Side-chain swaps in a minibinder against a Paenibacillus acyltransferase

The starting design is a 70-residue helical minibinder that the model cannot place on the target with any confidence. The target is an acyltransferase from Paenibacillus, possibly just one domain of it.

Target sequence: MHESMMNQVEELLTSIQQPKRDLQRGVWVRECLTRAGCECGDDLSVGYGAILEYHKPFYRIGKGVRIGCYSYLGPSDSELGIGLILDDRVTLHPYVSLSPNQHIYSAALRNYKGGNQANLIHIGADAAIGTRACIAPGVKIGKKAIIHAGSVVTKDVPDYAIMQGVPAKLVGYLDDLDSNYSKKK

Starting design: MSKKEEFEEFKKFMMDVFKDILKEFKFLTPEQIEKLKELVEEVLEEQYKKGRKNFYAVQDEVLDEIDKYK

Predicted complex (target, then binder):
């Protein structure tokens, strides 16, 4: 059997090689971040083209975080500390934009005296941020929240919430074994 | 500090990180390690000449070369 199970296993291993490359990038990224003074947990996965800044301790990243291809994890320009917190097992899908720093006219209007702490983005454990979603400065996303692809999140998101749209609105809650958060639409 | 001086400090930082990461690839010969160091420096210099501020390409260039040595 020349298309034997061994050949199929080899083809499978080759096809998952990209996840291996993402973990390899994660090792290098984690080393850079820890040398810059960030906390960064194990098993970081970083997709091709993801953008991070390495010159100040801007990040706190939990274990098992996945950063999708071409996602932007903008730095804080503040000398006062952390601008972005990703708790354990957060998944950022490709092209996600996390912008704790504001660089445009409207940002200046919102950015009176609050500094970087007012701009902090905090994403709770096990939350999933869909492809091309944008998270505004100062937003806290609750644990296990799901942000649908293409959403623009401008306000805090409760634990277990499912958000969708521009601007993002609550469309439901994650229905799981912790049934206290079940909500039918 | 000039842009050139800023770059040289960044290059030294990246070269130091790379040195430690290479320790994790036990199959590399000393000759291959030196070639990889030269590659990191070459890629960083190329990005600087192009005015690019995003150095993620260094990671992938190095990882691609390491895969050839397996």
């Amino acid at each position: 059997m020349h298309e034997s199970m061994m050949n199929q296993v080899e083809e499978l291993l080759t096809s998952i090689q990209q996840p291996k490359r993402d973990l390899q990038r994660g090792v290098w990224v984690r080393e850079c971040l820890t040398r810059a003074g960030c906390e960064c947990g194990d098993d970081l996965s970083v997709g091709y083209g993801a953008i991070l800044e390495y010159h100040k301790p801007f990040y706190r990243i939990g274990k098992g975080v996945r950063i999708g291809c071409y996602s932007y994890l903008g730095p804080s320009d503040s000398e006062l500390g952390i601008g972005l917190i990703l708790d354990d097992r957060v998944t950022l899908h490709p092209y996600v934009s996390l912008s704790p720093n504001q660089h445009i006219y409207s940002a200046a209007l919102r950015n009176y005296k609050g500094g970087n702490q007012a701009n902090l983005i905090h994403i709770g454990a096990d939350a999933a941020i869909g492809t091309r979603a944008c998270i505004a400065p100062g937003v806290k996303i609750g644990k296990k929240a799901i942000i649908h692809a293409g959403s623009v999140v401008t306000k805090d998101v409760p634990d277990y919430a499912i958000m969708q749209g521009v601007p993002a609105k609550l469309v439901g809650y994650l229905d799981d074994l912790d049934s206290n958060y079940s909500k039918k639409k | 500090m000039s842009k050139k001086e800023e770059f040289e400090e960044f290059k030294k930082f990246m070269m130091d990180v790379f040195k430690d990461i290479l320790k994790e690839f036990k199959f590399l010969t000393p000759e291959q390690i030196e070639k990889l160091k030269e590659l990191v420096e070459e890629v960083l210099e190329e990005q600087y000449k192009k005015g690019r501020k995003n150095f993620y390409a260094v990671q992938d260039e190095v990882l691609d070369e390491i895969d050839k040595y397996k």

All structures and binding changes here are computed by a model of the interface, and none is measured. Each step makes its swaps in the binder and is compared with the running best, initially the starting design.

Step 1. Binder Asp20, in the first helix, and Tyr56, in a loop, have no dependable contacts. What does Asp20Tyr+Tyr56Glu do? Prediction: The variant scores below the start. Its placement is just as uncertain, so contacts cannot explain the drop.

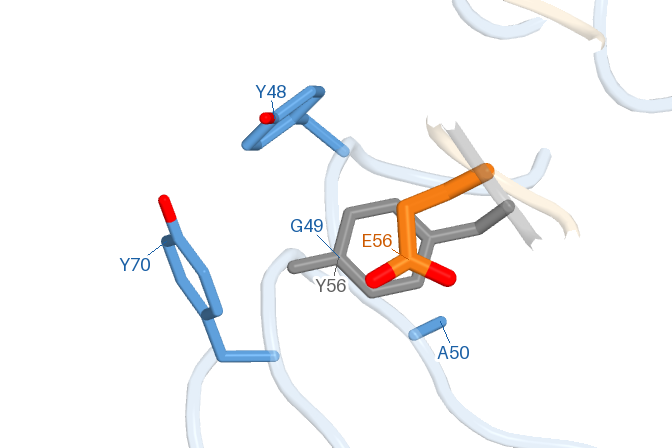
Tyr56Glu with target Tyr48, Gly49, Ala50 and Tyr70, the old side chain in gray, the new one in orange and target residues in blue. Each close-up shows one of several predicted models, with close polar atoms joined by dashes; only those that persist from model to model count as bonds in the text.

Step 2. Binder Lys70, at the chain's end, has no known partner either. How does Tyr56Lys+Lys70Arg fare? Prediction: It is predicted to bind more weakly, and again finds no reliable position. Both variants so far give up the ring at position 56 for a charge, but each has another swap that could be responsible.

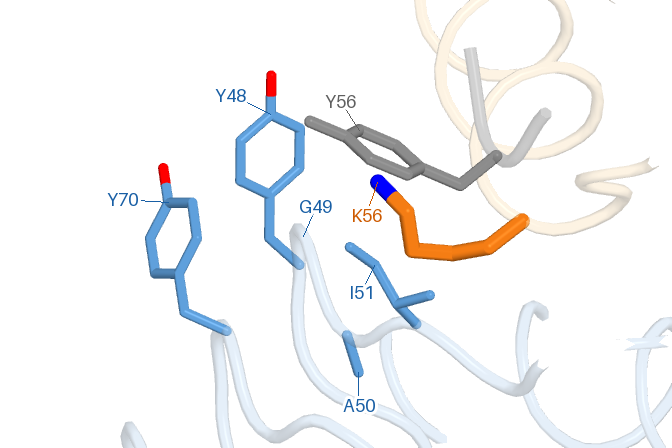
Tyr56Lys with target Tyr48, Gly49, Ala50, Ile51 and Tyr70.

Step 3. Binder Ile21, in the first helix, and Asp67, in the third, also lack defined contacts. What follows from Ile21Leu+Asp67Glu? Prediction: The pair comes out ahead and becomes the running best. The binder now settles, with Leu21 against target Trp28 and Glu31, and Glu67 just brushing target Arg21. Leucine suits helices and may fit the indole better than isoleucine does, though neither swap is tested alone.

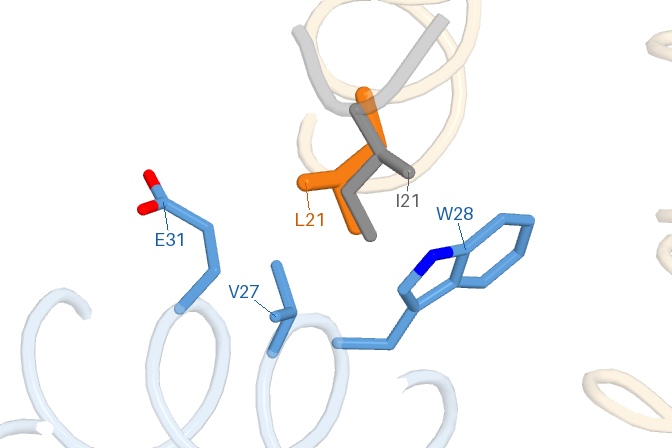
Ile21Leu with target Val27, Trp28 and Glu31.

Step 4. Binder Gln59, in the loop before the third helix, lies against target Arg25 and Trp28. What is the effect of Gln59Met? Prediction: Tighter binding is expected, and the swap is carried forward. Met59 stays on target Trp28 and exchanges Arg25 for Val29. A flexible, nonpolar side chain probably suits this hydrophobic patch better than an amide.

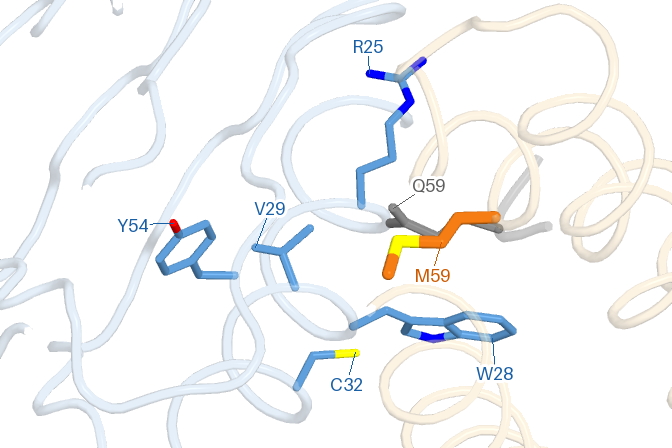
Gln59Met with target Arg25, Trp28, Val29, Cys32 and Tyr54.

Step 5. Binder Leu63, in the third helix, rests on target Arg21, Gln24 and Trp28. What happens with Leu63Phe? Prediction: It scores far below the running best. The ring keeps those partners and adds target Arg25, but binder Asp60 loses its salt bridge to target Arg21, and binder Val17 leaves target Cys32. In this background, the extra bulk seems to be accommodated at the expense of other contacts.

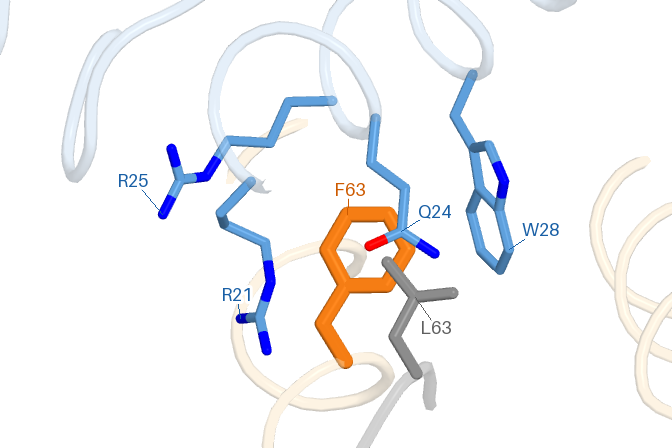
Leu63Phe with target Arg21, Gln24, Arg25 and Trp28.

Step 6. Binder Lys53, in a loop, forms a salt bridge with target Glu53, as third-helix Asp64 does with target Arg21. How does Lys53Tyr+Asp64Tyr compare? Prediction: The variant is predicted to bind much worse. The model can no longer place it reliably. Removing complementary charges is a plausible cause, but the effects of the swaps cannot be separated.

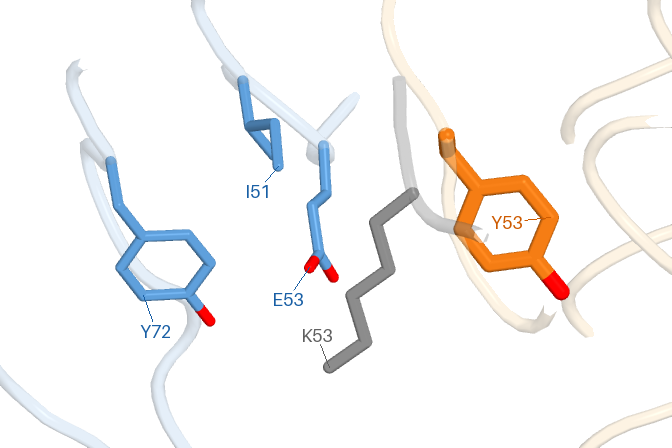
Lys53Tyr with target Ile51, Glu53 and Tyr72, the variant overlaid on the earlier design's pose.

Step 7. Binder Lys53 lies along target Glu53 as well as pairing with its charge. What does Lys53Met do alone? Prediction: It is expected to reduce affinity. Met53 only grazes target Tyr54. Methionine has similar length but no charge, which suggests that the salt bridge is useful in this pose.

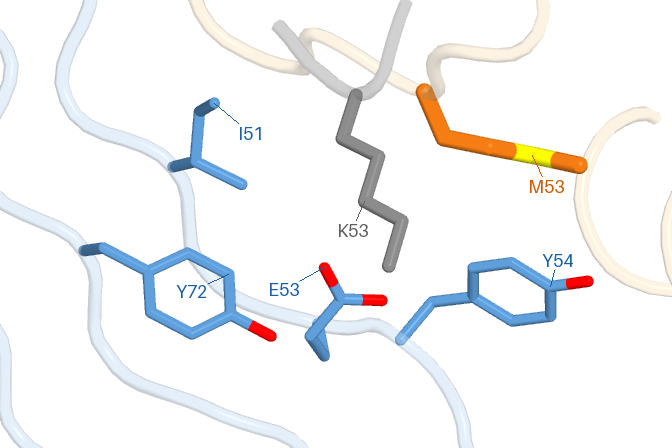
Lys53Met with target Ile51, Glu53, Tyr54 and Tyr72.

Step 8. Binder Asp60, in the third helix, makes salt bridges to target Arg21 and Arg25 and touches target Tyr48. What comes of Asp60Ala? Prediction: The design falls far behind. Ala60 holds no lasting contact, and binder Leu21 and Val62 come away from target Glu31 and Trp28, respectively. Binder Arg52 and Lys53 gain polar contacts around target Glu53 and Tyr54, but these do not compensate. The carboxylate probably anchors the helix to the arginines.

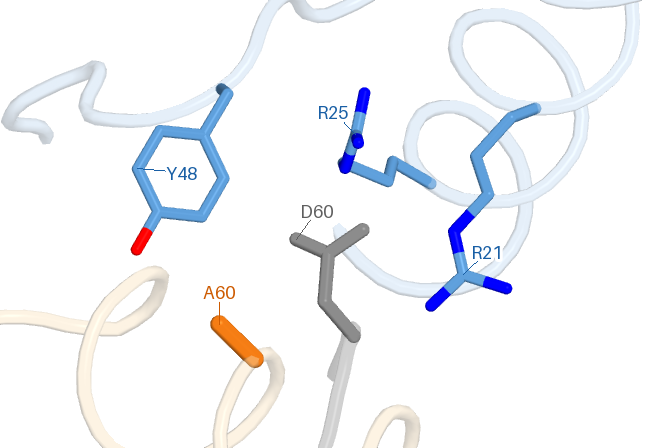
Asp60Ala with target Arg21, Arg25 and Tyr48.

Step 9. In the binder's first helix, Glu9 has no persistent partner, while Phe13 sits on target Cys32, Arg35 and Ala36. What does Glu9Val+Phe13Met bring? Prediction: Weaker binding is predicted. Val9 skims target Tyr54, Met13 keeps target Cys32 and Arg35 but loses Ala36, and binder Asp20 no longer lies against target Arg35. The binder's loop gains contacts with target Leu33, Leu52 and Tyr54. Methionine may fill the ring's space less well, though Val9 could also contribute.

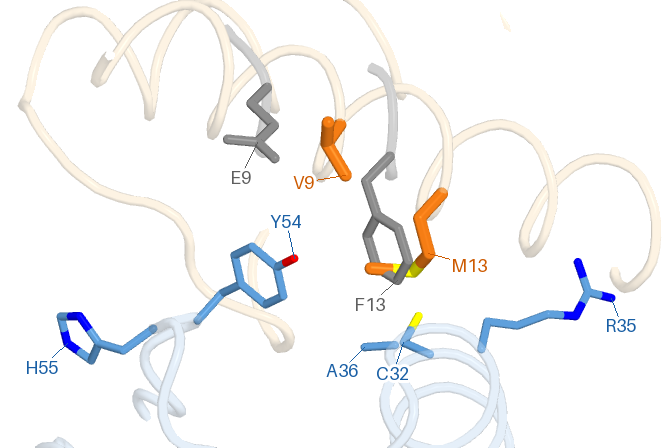
Phe13Met and Glu9Val with target Cys32, Arg35, Ala36, Tyr54 and His55.

Step 10. With binder Phe13 again on target Cys32, Arg35 and Ala36, what is the result of Phe13Trp? Prediction: The variant scores far below the running best. Its position on the target becomes uncertain. The indole may be too large for this spot, and together with step 9 this suggests a site matched to phenylalanine's size and shape.

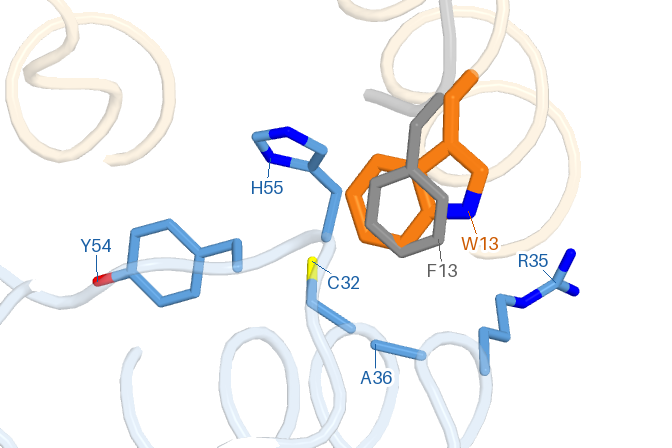
Phe13Trp with target Cys32, Arg35, Ala36, Tyr54 and His55.

Step 11. Binder Asn54, in a loop, lightly touches target Gly49, Ala50 and Ile51. How does Asn54Tyr do? Prediction: It comes out behind. The new tyrosine finds no steady partner. A compact side chain may sit more easily against this target loop, although such light contacts explain little.

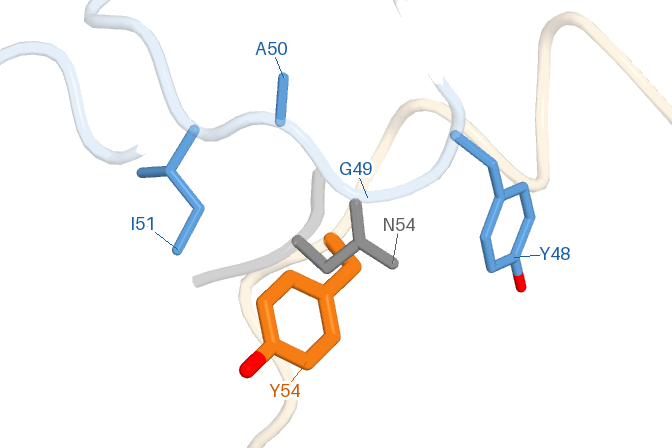
Asn54Tyr with target Tyr48, Gly49, Ala50 and Ile51.

Step 12. Binder Asp20 lies against target Arg35 in a salt bridge, and binder Leu63 meets target Arg21, Gln24 and Trp28. What does Asp20Asn+Leu63Ile change? Prediction: A large reduction in affinity is expected. Neutral Asn20 only just reaches target Arg35, and Ile63 retains only target Arg21. The lost charge, the β-branched shape that misses target Trp28, or both could account for it.

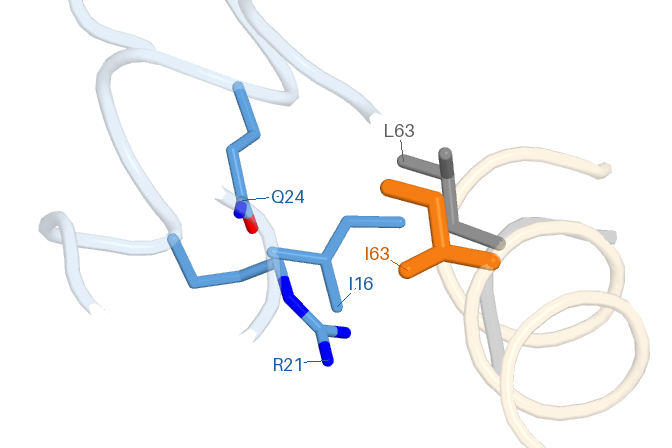
Leu63Ile with target Ile16, Arg21 and Gln24, the old binder overlaid on the new pose.

Step 13. Binder Phe25, in the loop after the first helix, leans on target Trp28, which binder Leu63 touches along with target Arg21 and Gln24. What happens with Phe25Tyr+Leu63Phe? Prediction: The pair is predicted to bind more tightly and becomes the running best. Tyr25 hydrogen-bonds to target Trp28, and Phe63 adds target Arg25. Binder Phe18 and Leu22 gain contact with target Cys32 and Trp28, respectively, and binder Ala57 forms a backbone hydrogen bond with target Gly49. Meanwhile, binder Met59 leaves target Val29 and binder Val62 leaves target Trp28. Only the hydroxyl of Tyr25 separates this design from that of step 5, so it may secure an arrangement in which Phe63 fits. Phe25Tyr is not tested without Phe63.

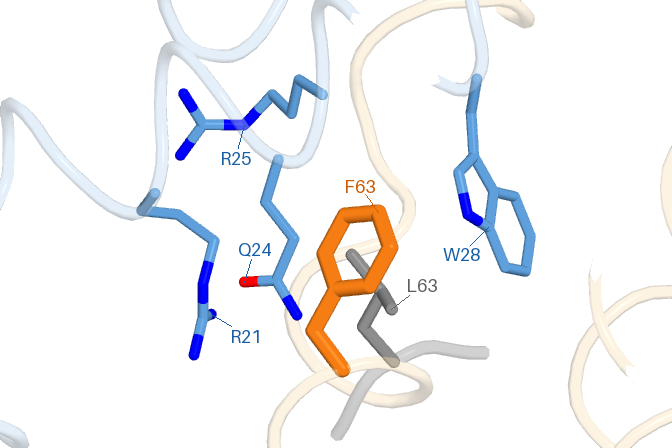
Leu63Phe with target Arg21, Gln24, Arg25 and Trp28.

Step 14. Binder Lys53 now merely brushes target Ile51, and Met1, at the start of the chain, has no stable contact. How does Met1Pro+Lys53Met fare? Prediction: It ends up far behind. Neither new residue engages the target. Binder Asn54 and Tyr56 lose target Gly49 and Leu52, respectively, while binder Phe13 gains target Cys32 and binder Tyr25 settles against target Trp28. The loop may be disturbed, but the swapped residues' own contacts do not explain so large a drop.

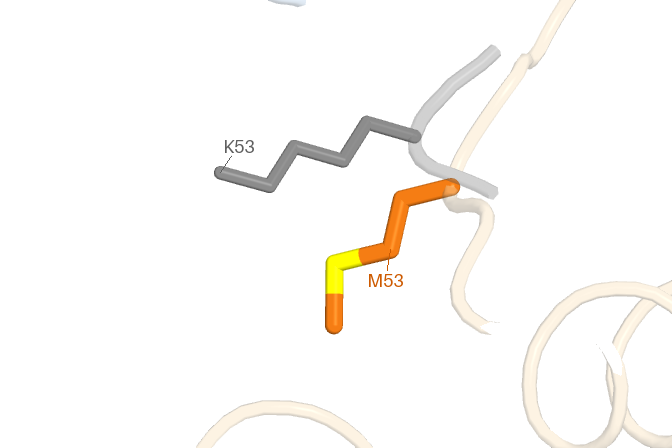
Lys53Met, the old binder overlaid on the new pose, with no target residue near enough to draw.

Step 15. Binder Leu22, in the first helix, rests against target Trp28, to which binder Tyr25 hydrogen-bonds. What follows from Leu22Phe+Tyr25Phe? Prediction: Much weaker binding is expected. The binder shifts, and neither phenylalanine stays in contact. Binder Phe18, Leu21 and Asn54 lose target Cys32, Glu31 and Gly49, respectively, though binder Phe13 gains target Cys32. This fits the idea that Phe63 needs Tyr25 alongside it, but added bulk at position 22 may also matter.

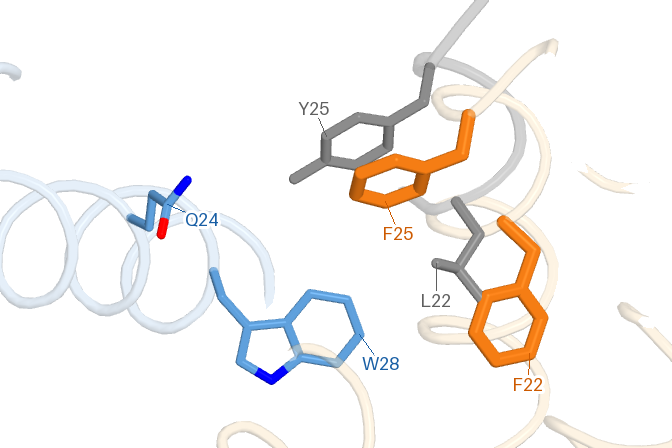
Tyr25Phe and Leu22Phe with target Gln24 and Trp28.

The best design overall is that of step 13, carrying Ile21Leu+Phe25Tyr+Gln59Met+Leu63Phe+Asp67Glu. It is predicted to bind far better than the start, and its interface is modelled with confidence.

Final design: MSKKEEFEEFKKFMMDVFKDLLKEYKFLTPEQIEKLKELVEEVLEEQYKKGRKNFYAVMDEVFDEIEKYK

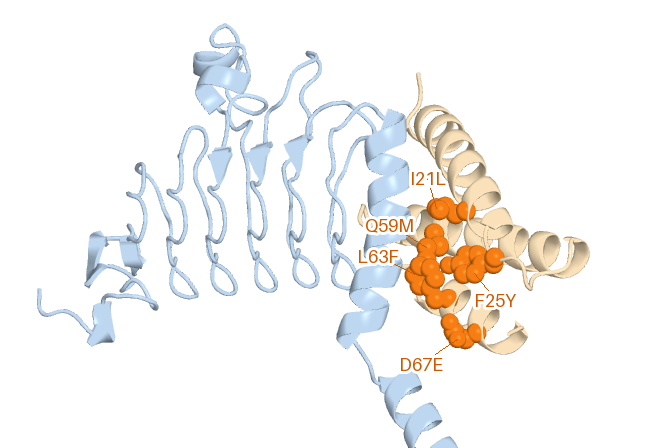
The whole final complex, with the target in pale blue, the binder in pale orange and side chains that differ from the start as orange spheres.

The predictions favor a binder that surrounds target Trp28 with nonpolar side chains: Phe18, Leu21, Leu22, Met59 and Phe63, with Tyr25 supplying a hydrogen bond. Phenylalanine at binder position 63 is favored only in the company of that tyrosine. Further along, binder Phe10, Phe13, Met14 and Val17 cover the patch formed by target Cys32, Arg35, Ala36 and His55.

They also favor acidic residues opposite the target's arginines. The evidence is clearest for binder Asp60, facing target Arg21 and Arg25. Binder Asp20 at target Arg35 and Asp64 at target Arg21 fit the pattern, but are changed only alongside other swaps. Binder Asn54, Tyr56, Ala57 and Val58 follow the target loop from Tyr48 to Leu52, held partly by a backbone hydrogen bond.

The predictions argue against removing those acidic groups, placing a large ring at binder position 54, or enlarging binder Phe13 to tryptophan. They also favor keeping binder Lys53, even though it has little direct contact in the final pose.